The starting design is a helical minibinder of 76 residues that lies against a β-sheet and the adjoining loops and helices of the bacterial ribosomal silencing factor RsfS.

Target sequence: MRSIIGSLLEKKAHDVIVLDIRRISAMTDFVIIAGGSSDRQISSIANNLIDSIKKRPFGVEGLSGSRWVVIDYGDVIIHIIHDDLRPYYNLEGLWPDAKELIVEN

Starting binder sequence: SRERERRARILRRVKRKLRERLGVPEEILERVPDEAGASIHSLYGALKDAGILPDPEEVRAFWETAEEAAREEEAQ

Predicted structure:
């Protein structure tokens, strides 16, 4: 998880947050949500993350459009989403009881 | 892998529950394949884009359905 966060910050992802949902969800332990202002930035963030992590993800979705990319490592699911789409999907609000850690440069 | 197969089984279980409980049209459920690599998050996106989850209550119901499906698969 620390190397995931480091990769996101290295590429200047926007408003990175970590949701600890270990006591709430049976599907994963942590959700990381990060923003980007363009498809190019989102693609760069996503590809850098995948290249930086030794473990292969179980799934990667949305990379071709690079508006909302989901990277699934099992215990951690990462969302890299266009700043304009972030409030529409409201991923942060899906688990209101989650412990939230805001991560900034 | 076994984990990818488990995720596919969870996704199929969620789709069944959505058809039965919320009447979600099959054509929308089919936009997200059942195969390995597909995720519940893509299904959430497809439903939201189709206008099926307009209110917070429906969004909560979707995710509660997903959590129920995941717990049922772990119990198997």
């Amino acid at each position: 998880m620390r190397s995931i966060i480091g990769s996101l910050l290295e590429k200047k992802a926007h408003d990175v947050i970590v949701l600890d949902i270990r006591r709430i969800s049976a599907m994963t332990d942590f959700v990381i949500i990060a923003g980007g202002s363009s498809d190019r930035q989102i693609s760069s963030i996503a590809n850098n993350l995948i290249d930086s992590i030794k473990k292969r993800p179980f799934g990667v979705e949305g990379l071709s459009g690079s508006r909302w990319v989901v990277i699934d490592y099992g215990d951690v699911i990462i969302h890299i989403i266009h700043d304009d789409l972030r409030p529409y999907y409201n991923l942060e609000g899906l688990w209101p009881d989650a412990k939230e850690l805001i991560v900034e440069n | 892998s076994r984990e990818r197969e488990r995720r596919a089984r969870i996704l199929r279980r969620v789709k069944r529950k959505l058809r039965e409980r919320l009447g979600v049209p099959e054509e929308i459920l089919e936009r997200v394949p059942d195969e390995a690599g597909a995720s519940i998050h893509s299904l959430y996106g497809a439903l939201k884009d189709a206008g099926i989850l307009p209110d917070p209550e429906e969004v909560r119901a979707f995710w509660e359905t997903a959590e129920e499906a995941a717990r049922e698969e772990e119990a198997q």

Binder helix 1 places E3 and R4 against target F58, while its R7 forms a salt bridge with target D72. On binder helix 3, H41 rests on the target's sheet, and Y44, K48 and D49 reach the region around target Y88 and Y89. Binder helix 4 brings W63, A66, E67 and A70 to the target loop from S25 to M27.

All structures and outcomes here are computed, with predicted complexes judged at their interface, and none is measured. Each trial alters the incumbent, the best design so far, and changes always refer to the binder.

## Trial 1: positions 39 and 42

S39R+S42P is predicted to impair binding. Both serines hydrogen bond to target E61 in the incumbent, and the variant cannot be placed reliably. Proline has no hydroxyl to offer and may distort helix 3, but its effect cannot be separated from the arginine's.

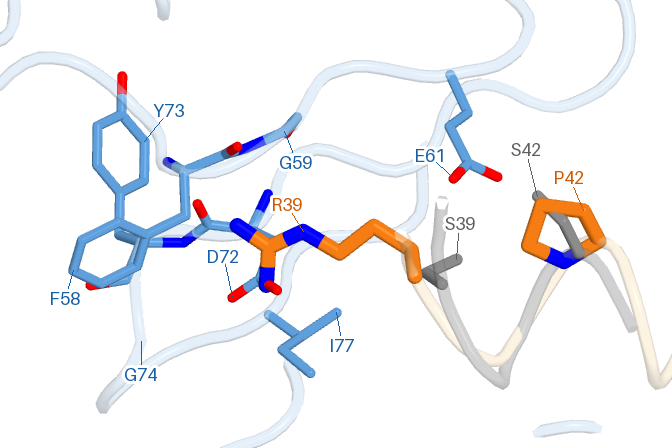
S39R+S42P laid onto the earlier pose near target F58, E61 and D72, with old side chains gray, new ones orange and target residues blue. The close-ups each come from a single predicted structure, whose polar contacts are dashed; the text counts only contacts that most of the models share.

## Trial 2: position 7

R7D ranks worse. The arginine pairs with target D72 and hydrogen bonds to the backbone of target G74, whereas the aspartate variant has no dependable pose. A short acid facing another acid probably replaces attraction with repulsion.

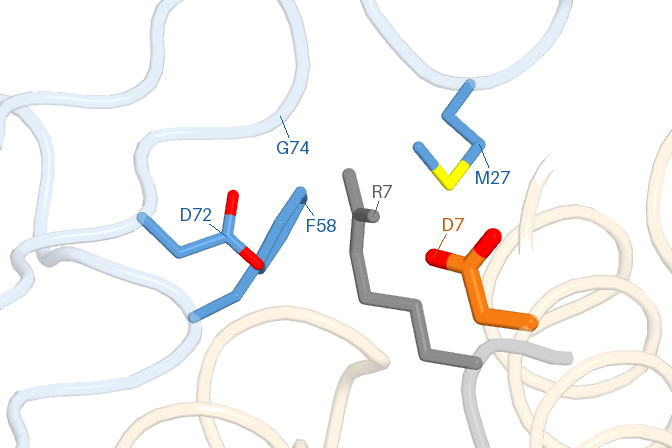
R7D beside target M27, F58, D72 and G74.

## Trial 3: positions 7 and 67

With R7K+E67R, the design is far less likely to bind, by the model, and its placement is uncertain. Lysine keeps the charge at 7 but lacks arginine's broad hydrogen-bonding group. E67 lies against target S25 and M27, bonding to S25 and the A26 backbone, a fit that arginine may not reproduce. Either change could be responsible.

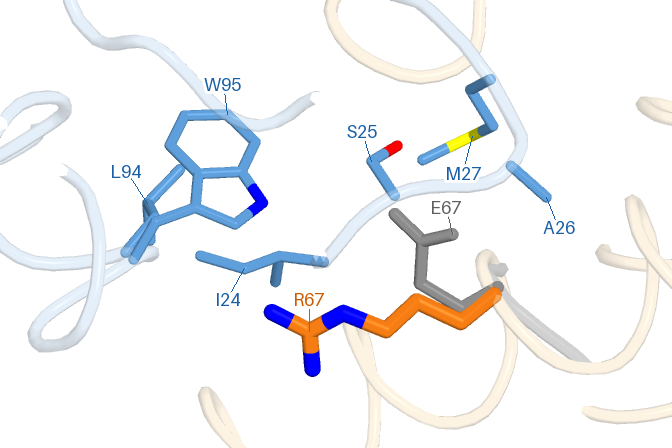
E67R laid onto the earlier pose near target S25, A26 and M27.

## Trial 4: positions 41 and 45

H41Y+G45R is predicted to improve binding. Y41 gives up the histidine's hydrogen bond to target H79, but still covers target V70, I77 and H79 and extends to W68. Where glycine hardly reached the target, R45 lies against its W68 and Y89. Fuller coverage of this largely nonpolar surface plausibly explains the gain, though neither change is tested alone. The variant becomes the incumbent.

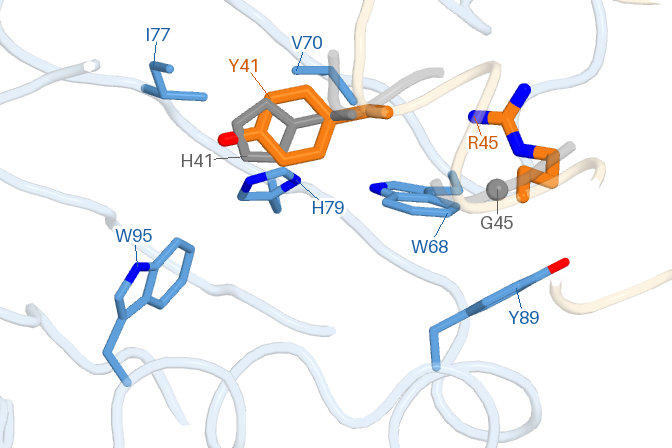
H41Y+G45R among target W68, V70, I77, H79 and Y89.

## Trial 5: position 41

Y41G is predicted to be strongly deleterious. It removes the ring that covers target W68, V70, I77 and H79, and no convincing complex emerges. This single change suggests that the sheet needs a substantial side chain here, although glycine may also loosen the binder's helix.

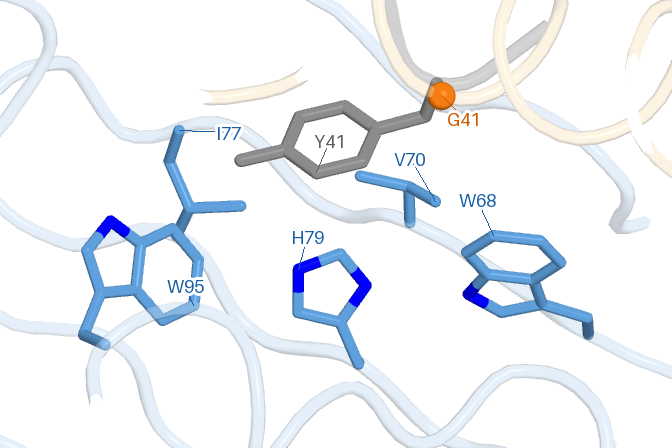
Y41G laid onto the earlier pose over target W68, V70, I77 and H79.

## Trial 6: position 74

E74D is predicted to be neutral. Either acid only grazes target A26, so side-chain length seems to matter little at this edge. Binder R6 and R7 pick up contacts elsewhere without a net benefit, and the incumbent stays.

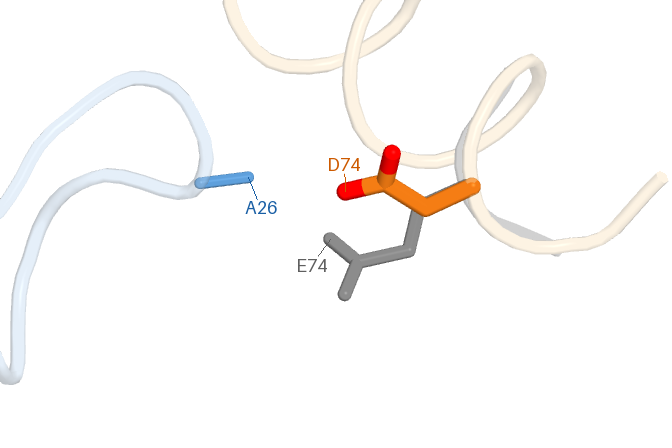
E74D next to target A26.

## Trial 7: position 67

With E67F, the modelled interaction gets much weaker, and the binder has no trustworthy position. Phenylalanine could in principle lie against target M27, but it cannot make glutamate's hydrogen bonds to target S25 and the A26 backbone. Losing them, or crowding the loop with a ring, is the likely cost.

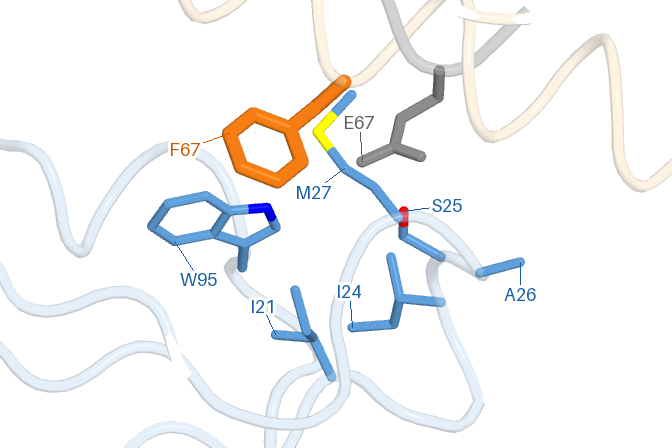
E67F near target I24, S25, A26 and M27.

## Trial 8: position 48

K48E ranks far worse. Lysine lies along target Y88 and Y89 and bonds to Y88 through its own backbone, while glutamate offers only a hydrogen bond to Y89. Binder Y41, Y44 and R45 also lose contacts with target W68 or Y89. The long hydrocarbon stem of lysine may help seat helix 3 against these rings.

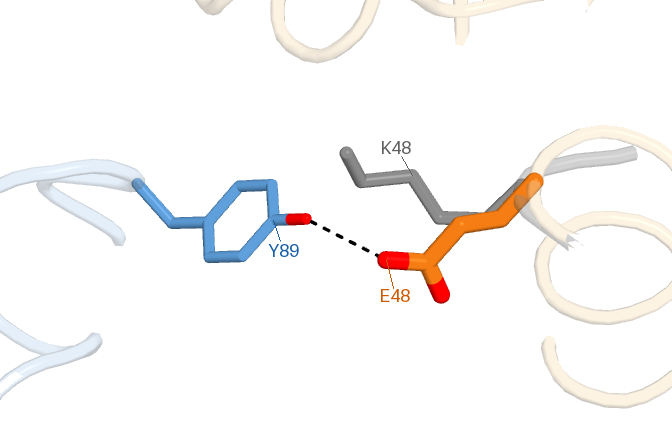
K48E beside target Y89, with the old binder laid onto the new pose.

## Trial 9: position 32

V32A is predicted to be beneficial. Neither residue at this loop position makes lasting contact with the target. Elsewhere, binder R7 gains hydrogen bonds to the backbone of target M27 and G74, and binder Y41 reaches target W95. The smaller side chain may let the binder settle differently, an indirect effect. The change is carried forward.

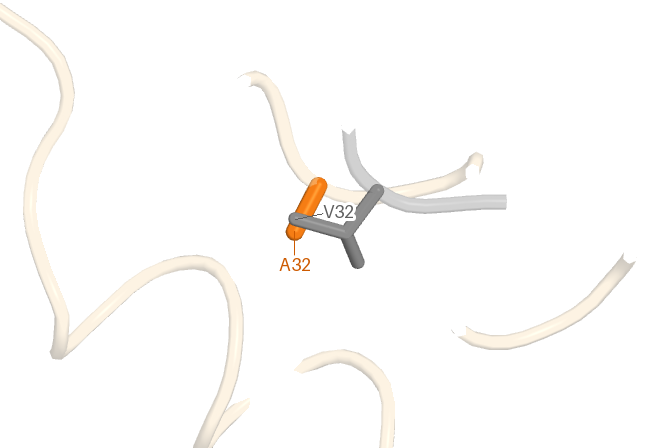
V32A, with no target residue close enough to be drawn.

## Trial 10: positions 44 and 70

Y44V+A70I is predicted to impair binding severely. Y44 rests on target Y89 and bonds to its backbone, whereas valine only brushes target W68. I70 adds target M27 to the alanine's contact with A26, but binder Y41, R45 and K48 lose packing against the target's aromatic rings. Both new residues are β-branched and may fit poorly in helices, though the cause is not isolated.

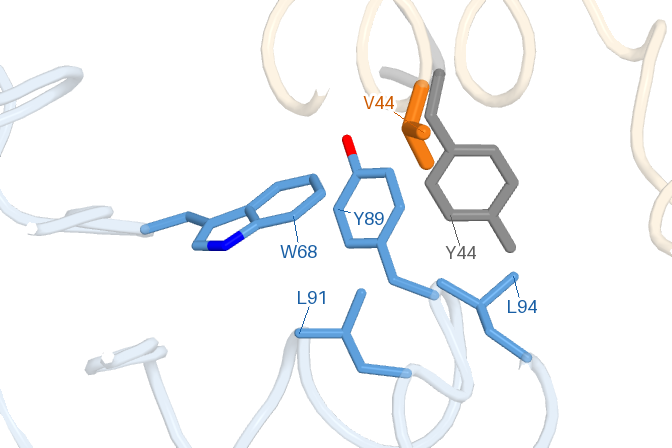
Y44V near target W68, Y89, L91 and L94.

## Trial 11: positions 11, 42, 46 and 74

L11I+S42R+A46Q+E74A ranks better. R42 replaces the serine's hydrogen bond to target E61 with packing and a salt bridge, while binder S39 loses its backbone bond to that glutamate. I11, Q46 and A74 make no consistent target contact. The charge pair is the most visible explanation, but the gain belongs to the whole set, which enters the incumbent.

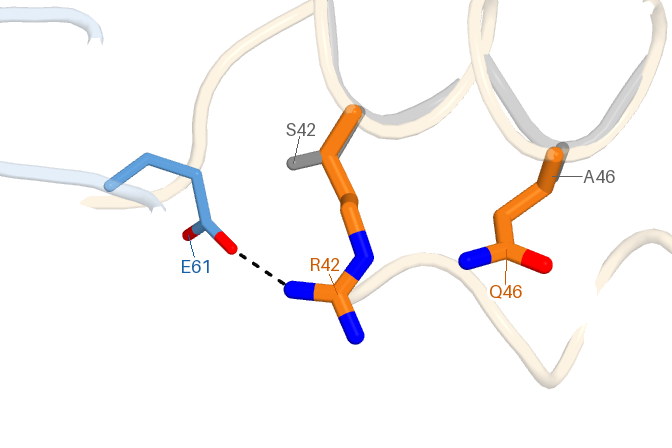
S42R and A46Q near target E61.

## Trial 12: positions 3 and 39

E3D+S39D makes the modelled interaction much weaker. D3 still touches target F58, but D39 loses the serine's light contact with target E61 and V70. Binder R7 and Y41 also lose packing with target D72 and L91, respectively. An added negative charge near target E61 may be repelled, although the shorter side chain at 3 could contribute.

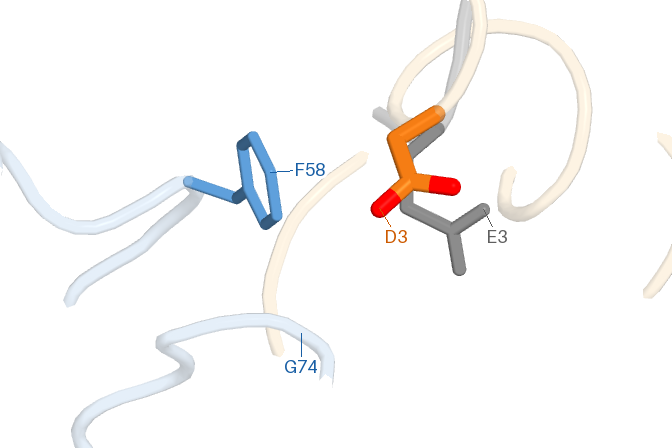
E3D beside target F58 and G74.

## Trial 13: positions 37, 41, 45 and 48

G37S+Y41D+R45Q+K48S leaves the design far less likely to bind, by the model, with no credible docking. Y41, R45 and K48 together cover the target from its sheet across to Y88 and Y89, and all become smaller polar residues. Aspartate seems especially unsuited to the nonpolar patch under 41, consistent with Y41G. The part played by G37S is unknown.

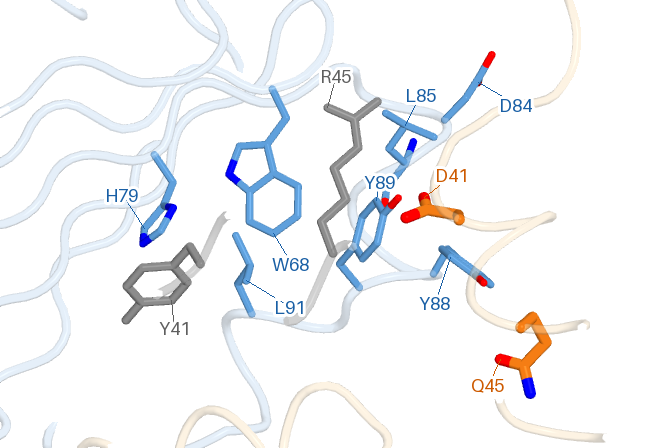
Y41D and R45Q laid onto the earlier pose near target W68, H79, Y88 and Y89.

## Trial 14: positions 37 and 67

G37Y+E67P ranks far worse, and the model cannot settle on a placement. G37 skims target F58 and G59, where tyrosine would need much more room. Proline lacks the carboxylate that E67 presents to target S25 and A26, and it may also kink helix 4.

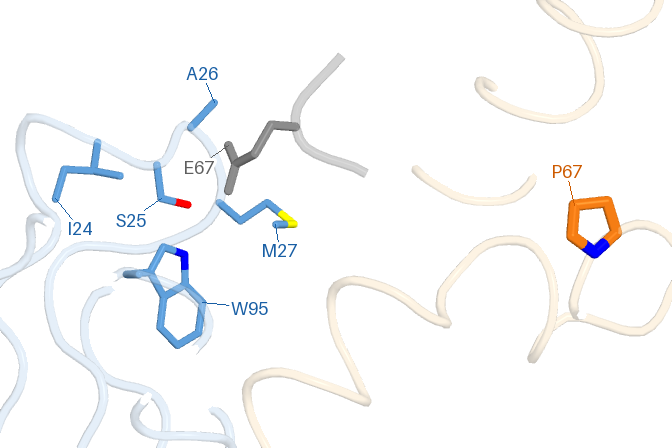
E67P laid onto the earlier pose near target S25, A26 and M27.

## Trial 15: positions 4 and 44

R4E+Y44A is predicted to improve binding. E4 still lies against target F58 but lacks the arginine's bond to its backbone, and A44 gives up the tyrosine's contacts with target W68 and Y89. The binder also moves: its R7 leaves target D72 to touch G74 and form a salt bridge with D75, and its S39 meets target F58.

The local losses do not explain the gain, which may come from the new seating. Y44 is thus dispensable in this context, so losing its ring need not explain trial 10. Both changes are kept.

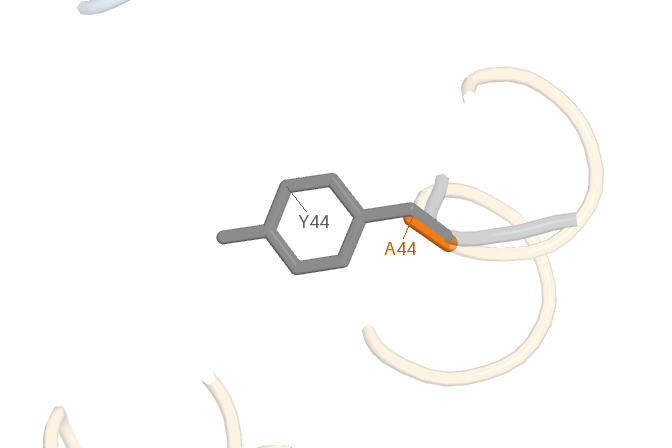
Y44A with the old binder laid onto the new pose and no target residue close enough to be drawn.

## Trial 16: positions 4 and 37

E4I+G37N is predicted to be highly deleterious. I4 loses the glutamate's contact with target F58, while N37, like glycine, only grazes that ring. Binder S39 also leaves F58, and binder R7 switches from target D75 back to D72. The pair appears to undo part of the new seating, but the blame cannot be divided.

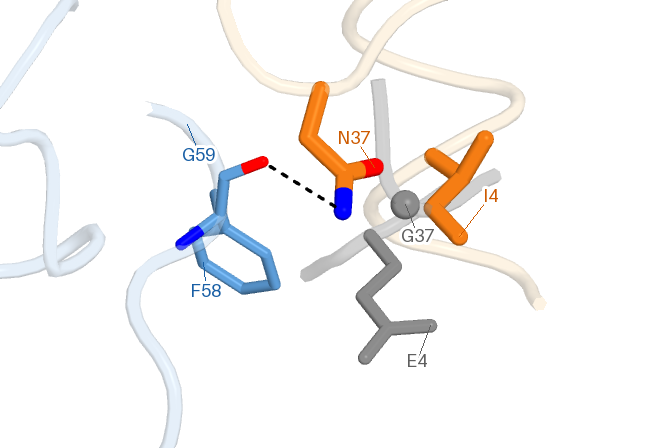
E4I+G37N near target F58 and G59.

## Trial 17: positions 41, 45, 55 and 67

With Y41W+R45H+D55I+E67W, the modelled interaction gets far weaker, and no reliable pose is found. In the repositioned incumbent, Y41 covers target V70, D72 and I77, R45 touches target E61, and D55 hydrogen bonds to target Y88. Isoleucine cannot keep that bond, and the tryptophans may crowd their sites. Given E67F, the change at 67 could be enough, so this says little about tryptophan at 41.

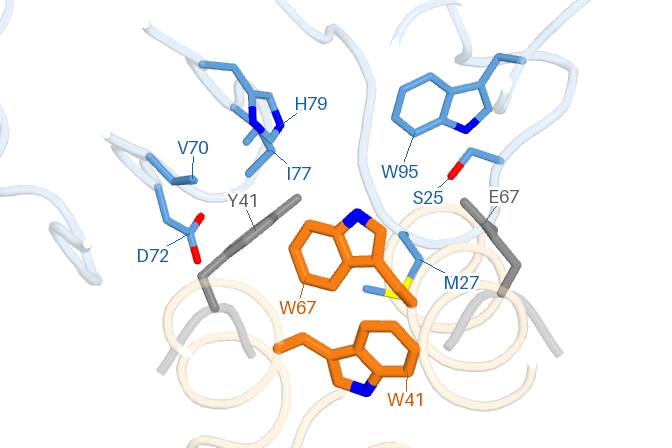
Y41W and E67W laid onto the earlier pose near target S25, M27, V70, D72 and I77.

## Trial 18: positions 37, 41, 60 and 67

G37Y+Y41L+R60K+E67D ranks far worse. The binder shifts, with Y37 reaching target M27, I77 and D72 and L41 lying on target W68 and V70. K60 scarcely meets target L94, which the arginine rested against, and D67 retains only the hydrogen bond to target S25. Binder R7 loses its salt bridge to target D75. The tyrosine's new contacts apparently do not make up for these losses.

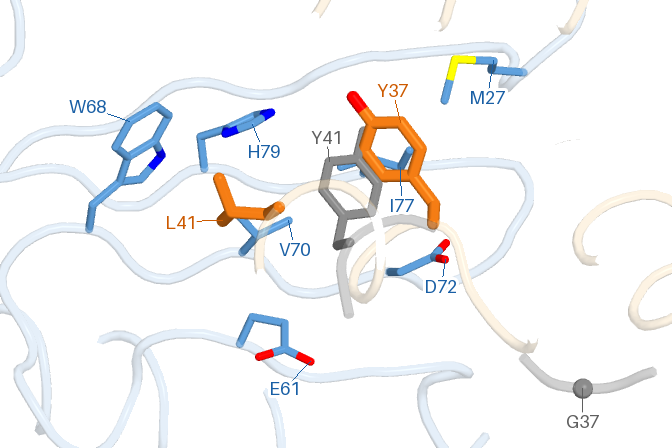
Y41L and G37Y among target M27, W68, V70, D72 and I77.

## What this target wants

The best design is the incumbent from trial 15, which ranks far better than the start and has a confidently predicted interface. It carries R4E+L11I+V32A+H41Y+S42R+Y44A+G45R+A46Q+E74A.

Final binder sequence: SREEERRARIIRRVKRKLRERLGVPEEILERAPDEAGASIYRLARQLKDAGILPDPEEVRAFWETAEEAAREEAAQ

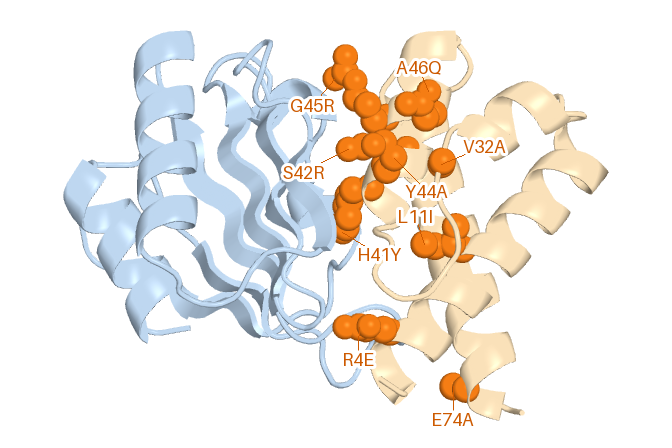
The final complex, with the target pale blue, the binder pale orange and side chains that differ from the start as orange spheres.

The predictions favor a large ring, here tyrosine, at binder position 41 over target V70 and I77. They favor arginines at 7 and 42, facing the target's acidic D75 and E61, and lysine at 48 beside target Y89. At 67 they favor glutamate, which both bonds to and lies along the target's S25 to M27 loop. Every variant replacing it ranks far worse, even with aspartate, though only phenylalanine is tested alone.

Around these positions, binder I40, A66 and A70 give nonpolar cover to target M27, and binder R60 and W63 meet target L94. Binder D55, P56 and V59 engage the target's Y88 and Y89. Alanine is favored at 32, apparently indirectly, while R45 and A44 are supported only alongside other changes.

The predictions argue against acids at 7 or 48 and against removing the side chain at 41. More tentatively, since these changes never come alone, they disfavor aspartate at 39, proline in the contacting helices and replacing the glycine at 37.